User: The target is an SRPBCC domain-containing protein from Arthrobacter: MTDRIHLSGRARCSPQVLWHTLVDNRAAWWPDMDFAPHPGAPLQERWMEDGVEHISRGTVLAVAPEKLLSFRWTAPDWEAHTVVSFELIPADDDGGGSGGATDVAVTESGFSGLKSGPELSEAHREGWAFHLANLIEQAEK

The starting nanobody, numbered sequentially, is: EVQLVESGGGLVQTGDSLRLSCAASGSTSSKGIMAWFRQAPGKQRELVARVVGPDDTFYADFAKVRFTISRDTAKQTVYLQMSSLRPEDTAVYYCAVLQSPVLYWGQGTQVTVSS

Predicted complex (target, then binder):
């Protein structure tokens, strides 16, 4: 049982294309999330559950175009925030796509501040694996 | 709480078609991501297809030609139309919905394709 999630994948596209998908074309892979890509900007994710609207709230922490997006966030029944980071690293692609390849990693940490941290960490790991795959697939279209 | 109910599975012959349905309750995001996965005995669960919002689809390579995912966002229902079924399609088929970053699963519906 880990306090930290770290998952990675490789997209067959440039860091510029992956960044555009991650931030500017966010609706294609994370449609319910909303933020402006500036440090300090508010971040919100909205969903409906059992007829009630729920809002996860947070703050954008870091934006380094084509390299790093980081934010902290929480949800209505959490006791603390976690921090999520997406890091993009140019990679070699001898398979020869125009545009090259980019490694992308997602990290989430801070589950030790949550009462249900172990359960949330396991659930988030599964979801991030699917979510990261969706990001990559959208960027490669 | 998000709940997913799959239906439409069963025993069929090679070459037959089936349509699976999955209704999500407790979540009403029309923009979100829904998906079908399958798990054959002794194998890892694998993606079959996903849809973002009403019609932005992606398919695993084995599914591209023979399977179609579709969604009724007003009903929060996703479908999998399977054609030209083969014995290797025998699996438990699971519906999933992503309420980021948590992936919720249905209980699964068995599809068995006999020779």
């Amino acid at each position: 049982m880990t306090d930290r999630i770290h998952l990675s994948g490789r997209a067959r596209c440039s860091p510029q294309v992956l960044w555009h998908t991650l931030v500017d074309n966010r609706a294609a892979w994370w449609p319910d999330m909303d933020f402006a890509p500036h440090p300090g900007a508010p971040l919100q994710e909205r969903w409906m559950e059992d007829g009630v609207e729920h809002i996860s709230r947070g703050t954008v922490l870091a934006v380094a175009p084509e390299k790093l997006l980081s934010f902290r966030w929480t949800a209505p029944d959490w006791e603390a925030h976690t921090v999520v980071s997406f890091e993009l690293i140019p990679a070699d692609d001898d398979g020869g796509g125009s545009g090259g390849a980019t490694d992308v990693a997602v990290t989430e940490s801070g589950f030790s501040g949550l009462k249900s941290g172990p359960e949330l960490s396991e659930a988030h790991r599964e979801g991030w694996a699917f979510h990261l795959a969706n990001l990559i697939e959208q960027a490669e279209k | 709480e998000v709940q997913l109910v799959e239906s439409g599975g069963g025993l069929v012959q090679t070459g037959d078609s089936l349509r699976l349905s999955c209704a999500a309750s407790g979540s009403t995001s029309s923009k979100g991501i829904m998906a079908w996965f399958r798990q054959a005995p002794g194998k890892q669960r694998e993606l079959v297809a996903r849809v973002v919002g009403p019609d932005d689809t992606f398919y695993a390579d084995f599914a591209k030609v023979r399977f179609t995912i579709s969604r009724d966002t007003a009903k929060q229902t996703v479908y999998l139309q399977m054609s030209s079924l083969r014995p290797e399609d025998t699996a438990v088929y699971y519906c999933a919905v992503l309420q980021s970053p948590v992936l919720y699963w249905g209980q699964g519906t068995q599809v068995t394709v006999s020779s």

Reply: All structures and binding outcomes here are computed, not measured.

User: The first variant makes the binder mutations p.Arg50Phe and p.Val52Ile in CDR2. Arg50 touches target Phe130, hydrogen-bonds to Asn134 and salt-bridges Glu137; Val52 touches target Pro31. What happens?

Reply: The model rates it far less likely to bind than the start and cannot place it reliably. Losing arginine's polar bonds is a plausible cause.

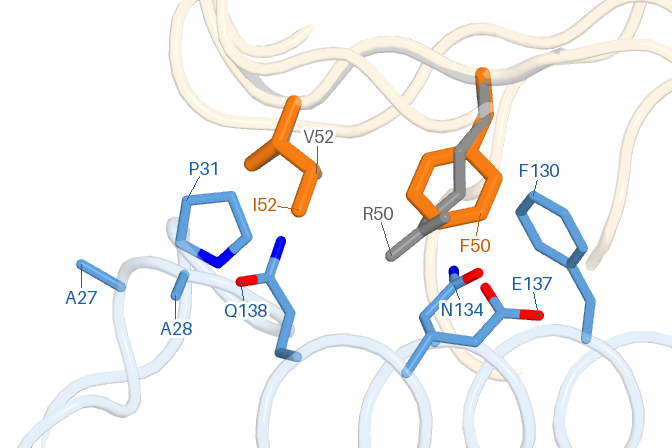
Mutations p.Arg50Phe and p.Val52Ile are overlaid on the earlier pose near target Pro31, Phe130 and Glu137, with old side chains gray, new orange and target blue. Each close-up shows one of several predicted models, with close polar atoms joined by dashes; the text counts only contacts that most of the models share.

User: What about p.Gly32Ala in CDR1 with p.Leu98Ile in CDR3? Gly32 grazes target Pro31 and Asp32; Leu98 rests on target Phe130 and His131.

Reply: Predicted binding is less likely. Ile98 adds target Gly127, but binder Ser100 loses target His131, so isoleucine's branching near the backbone may disturb the loop.

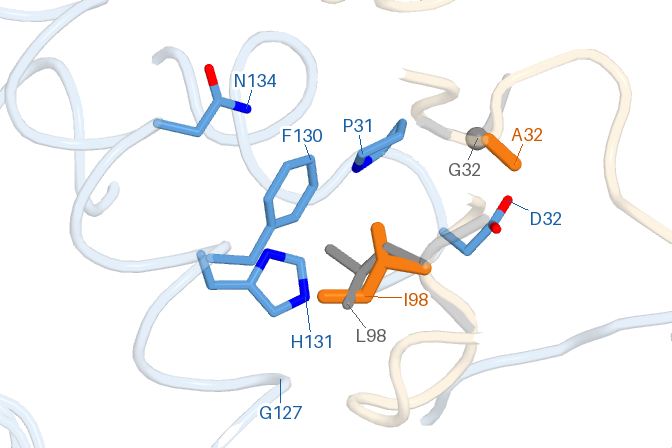
Mutations p.Leu98Ile and p.Gly32Ala appear with target Pro31, Phe130 and His131.

User: And p.Leu98Asp at that same site, with p.Phe58Leu in CDR2, where Phe58 lies against target Glu137?

Reply: By the model, binding is far less likely. Leu58 adds target Lys141 and Asp98 hydrogen-bonds to target His131, but burying a charge against target Phe130 is probably costly.

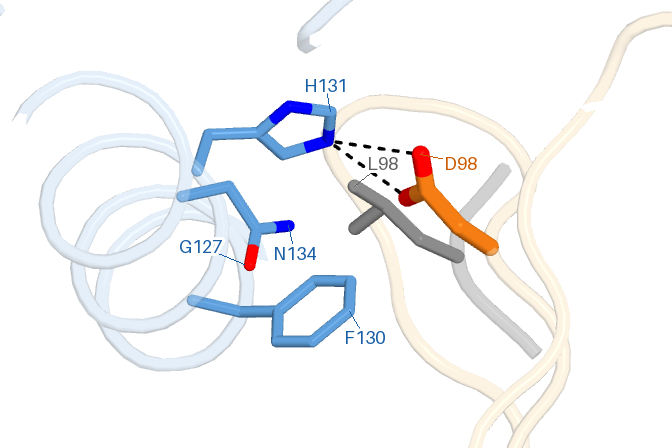
Mutation p.Leu98Asp appears beside target Phe130 and His131.

User: Next come p.Ser27Leu in CDR1 and p.Asp56Asn in CDR2. Ser27 skims target Met48; Asp56 hydrogen-bonds to target Gln138 and salt-bridges Lys141.

Reply: This variant is more likely to bind, by the model, and becomes the running best. Leu27 meets target Trp47, while Asn56 hydrogen-bonds to target Gln138, Lys141 and the Ala28 backbone. Either the added packing or the amide's ability to donate hydrogen bonds could help.

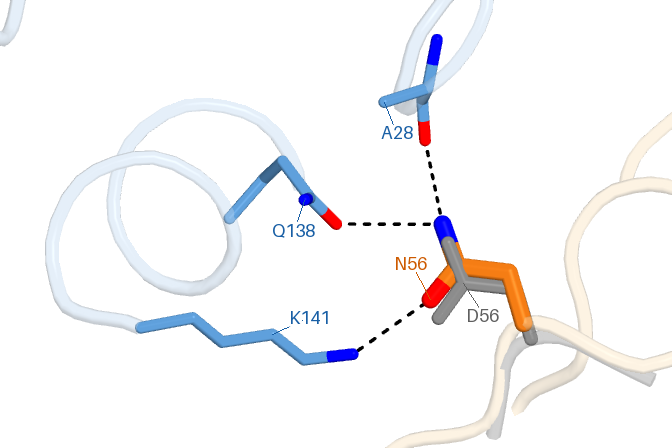
Target Ala28, Gln138 and Lys141 accompany p.Asp56Asn.

User: What of p.Ser29Arg and p.Ile33Val in CDR1? Ser29 now only brushes target Asp32; Ile33 touches target Phe130.

Reply: The modelled likelihood of binding hardly changes, so neither is kept. Arg29 reaches target Met48, and Val33, still hydrophobic, retains target Phe130, which may suffice.

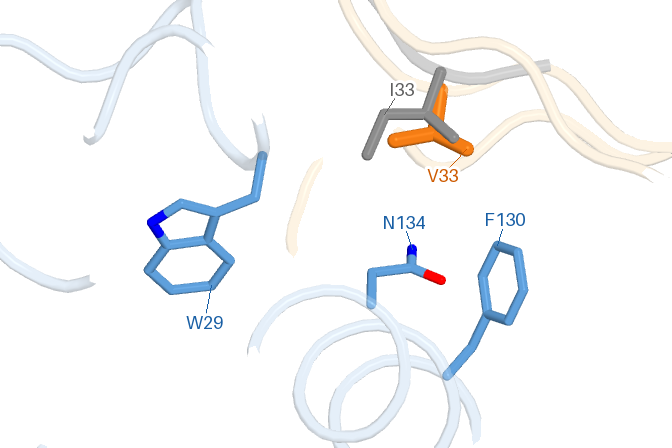
Mutation p.Ile33Val is drawn with target Trp29, Phe130 and Asn134.

User: How about p.Leu98Arg with p.Ser100Arg? Leu98 contacts target Phe130 and His131; Ser100 hydrogen-bonds to target Trp30 and His131.

Reply: The pair makes predicted binding far less likely. Arg98 hydrogen-bonds to target His131, while Arg100 trades serine's bonds for contact with target Trp47. Two bulky cations probably suit this aromatic surface poorly.

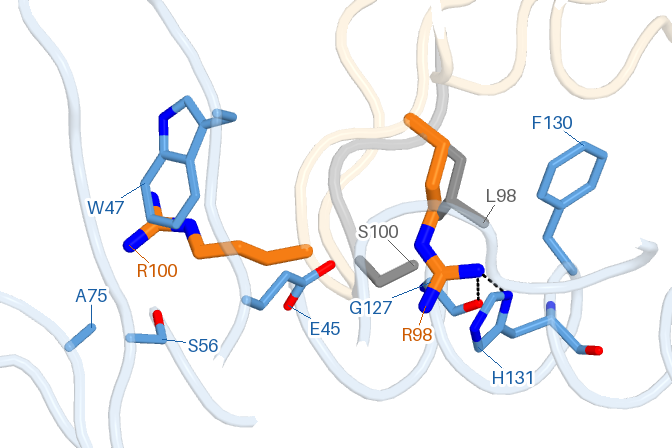
Mutations p.Leu98Arg and p.Ser100Arg appear with target Trp47, Phe130 and His131.

User: And p.Leu98Ile with p.Leu103Pro? Both CDR3 leucines lean on target Phe130.

Reply: Binding is much less likely in the model. Ile98 keeps its partners, but Pro103 leaves target Phe130 for Glu126 and Gly127, and binder Ser100 loses target Trp30. Proline's constrained backbone may reshape the loop.

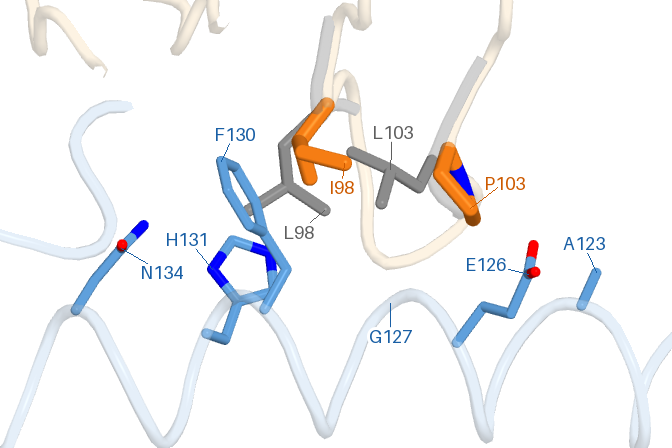
Target Glu126, Gly127 and Phe130 accompany p.Leu98Ile and p.Leu103Pro.

User: Consider p.Lys31Tyr, p.Thr57Tyr, p.Gln99Met and p.Leu103Tyr. Lys31 touches target Pro31, Thr57's backbone bonds to target Lys141, Gln99 engages target Glu45 and Trp47, and Leu103 covers target Phe130.

Reply: The model finds this variant far less likely to bind. It has no dependable placement, so contacts cannot explain why, though three large rings might crowd the interface.

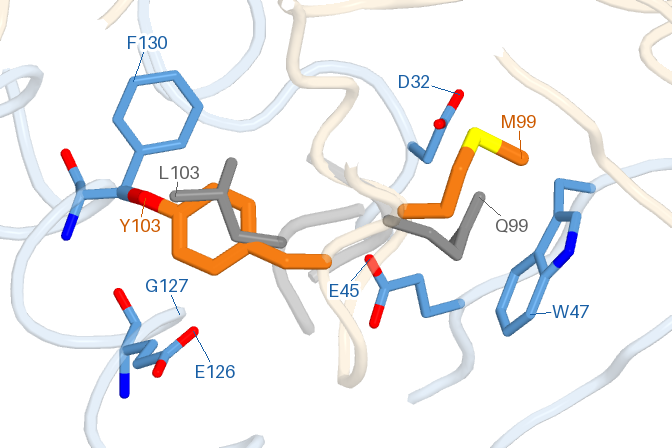
Mutations p.Leu103Tyr and p.Gln99Met are drawn with target Glu45, Trp47 and Phe130.

User: What about p.Pro101Tyr with p.Leu103Lys? Pro101 sits among target Trp73, His124 and Trp128, and Leu103 against target Phe130.

Reply: Computed binding is far less likely, with no trustworthy pose. Tyrosine may overfill that pocket, and lysine may put charge on a hydrophobic patch.

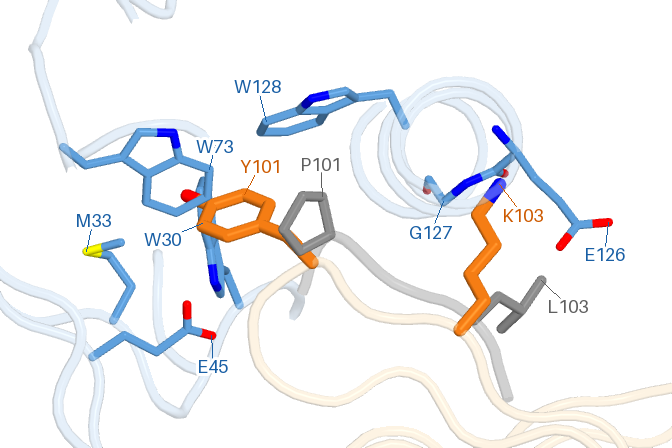
Mutations p.Pro101Tyr and p.Leu103Lys are overlaid on the earlier pose near target Trp73, Glu126 and Trp128.

User: And p.Pro101Val in that pocket, with p.Leu27Ser removing the leucine on target Trp47?

Reply: Binding becomes more likely, by the model, making this the running best. Val101 keeps proline's partners and adds target Trp30, Gly127 and His131. Ser27 merely grazes target Met48, so a better-filled pocket seems the likelier explanation.

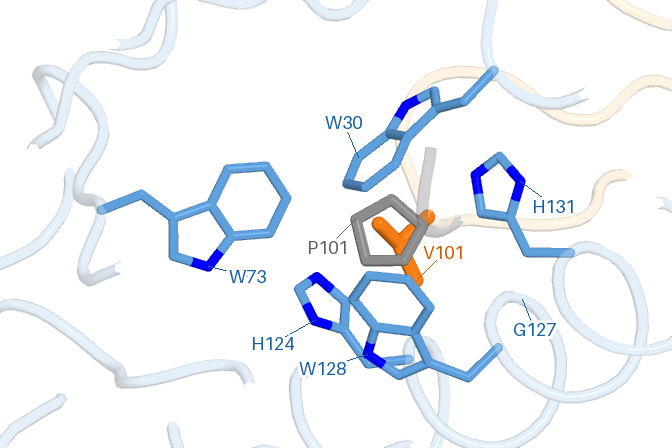
Mutation p.Pro101Val appears among target Trp30, Trp73, His124 and Trp128.

User: Now take p.Gly26Arg, p.Arg50Thr, p.Asn56Thr and p.Leu103Val. Gly26 shares a backbone bond with target Asp50, Arg50 salt-bridges target Glu137, Asn56 bonds to target Lys141, and Leu103 touches target Glu126 and Phe130.

Reply: This is predicted less likely to bind. Val103 keeps its partners, Arg26 rests on target Asp50 and Thr50 on target Phe130, but those polar links all vanish, probably explaining the decline.

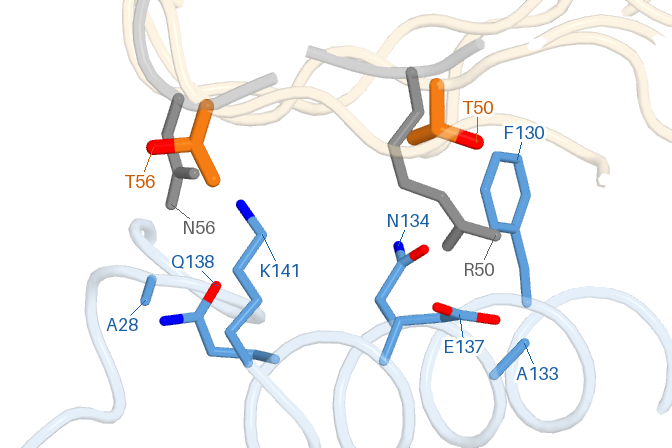
Target Phe130, Glu137 and Lys141 accompany p.Arg50Thr and p.Asn56Thr.

User: What do p.Gly32Asn and p.Phe58Tyr do? Gly32 scarcely reaches target Pro31; Phe58 contacts target Glu137.

Reply: The variant is about equally likely to bind, by the model, and is not kept. Both contacts persist, and tyrosine's hydroxyl apparently adds little.

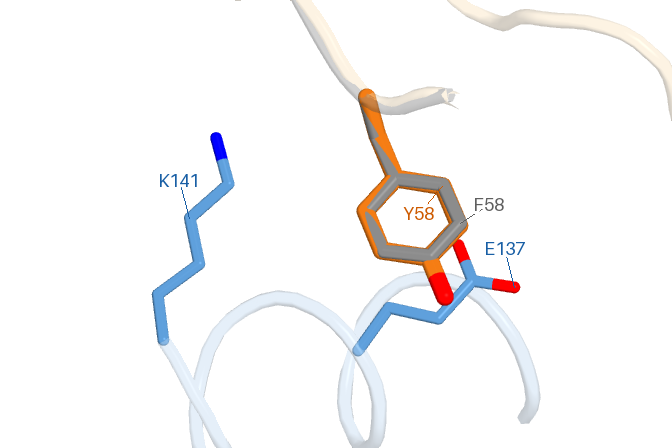
Mutation p.Phe58Tyr is shown beside target Glu137 and Lys141.

User: And p.Asn56Gln with p.Leu98Phe? Asn56 bonds to target Lys141; Leu98 touches target Phe130 and His131.

Reply: Predicted binding is about as likely, so the running best stands. Gln56 bonds instead to target Gln138 and the Ala28 backbone, and Phe98 adds target Gly127. Preserving an amide and a hydrophobe may explain the tolerance.

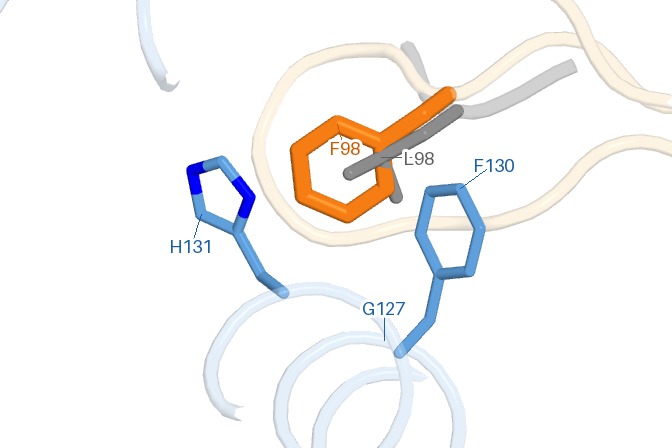
Target Gly127, Phe130 and His131 accompany p.Leu98Phe.

User: How do p.Val52Gln and p.Val101Pro fare? Val52 touches target Pro31; Val101 fills the target's aromatic pocket.

Reply: They leave binding far less likely, by the model. Gln52 bonds to the target Ala27 backbone, while Pro101 loses target Trp30, Gly127 and His131. Poorer pocket filling probably hurts, though polar Gln52 may contribute.

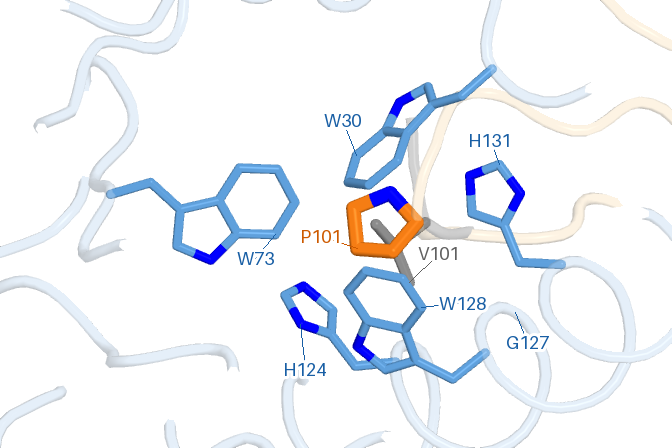
Mutation p.Val101Pro is drawn with target Trp30, Trp73 and His131.

User: What about p.Ser27Thr, p.Thr28Ile, p.Val52Ile and p.Val102Arg? Ser27 and Thr28 skim target Met48, Val52 touches target Pro31, and Val102 touches target Ala123.

Reply: The model rates this more likely to bind, and all four are kept. Thr27 lies against target Met48 and makes backbone bonds with Glu49 and Asp50. Ile52 spans target Ala28, Trp29, Pro31 and Asn134. Binder Ile28 and Arg102 gain no partners, suggesting Thr27 and Ile52 matter more, though neither is isolated.

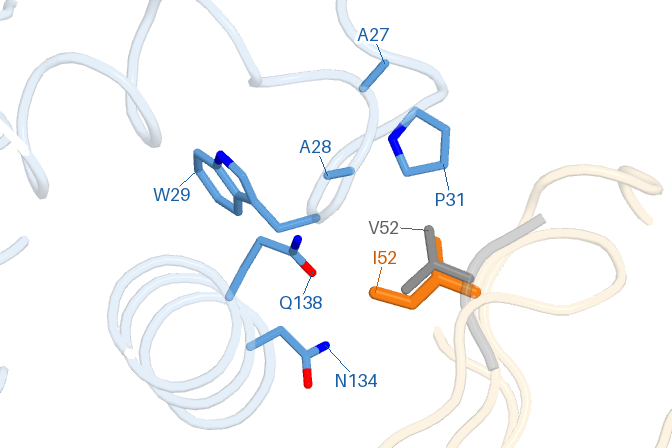
Mutation p.Val52Ile appears with target Ala28, Trp29, Pro31 and Asn134.

User: Which design is best overall?

Reply: That variant, predicted far more likely to bind than the start. It carries p.Ser27Thr, p.Thr28Ile, p.Val52Ile, p.Asp56Asn, p.Pro101Val and p.Val102Arg: EVQLVESGGGLVQTGDSLRLSCAASGTISSKGIMAWFRQAPGKQRELVARVIGPDNTFYADFAKVRFTISRDTAKQTVYLQMSSLRPEDTAVYYCAVLQSVRLYWGQGTQVTVSS

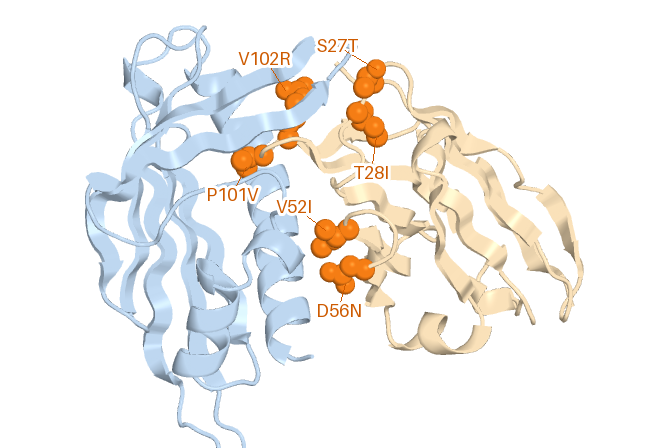
The final complex shows the target pale blue, the binder pale orange and side chains changed from the start as orange spheres.

User: What does this target want from a binder?

Reply: The predictions favor hydrophobic binder residues at 33, 98 and 103 around target Phe130, valine at 101 among target Trp73, His124 and Trp128, and isoleucine at 52 against target Pro31. They also favor polar links: Arg50 to target Glu137, an amide at 56 near target Gln138, a small Ser100 beside target His131, and CDR1 backbone bonds to target Asp50.

They disfavor variants with charge at binder 98 or 100, tyrosine at 101, proline, lysine or tyrosine at 103, or no Arg50. Because mutations always come in groups here, each single-position preference remains an inference.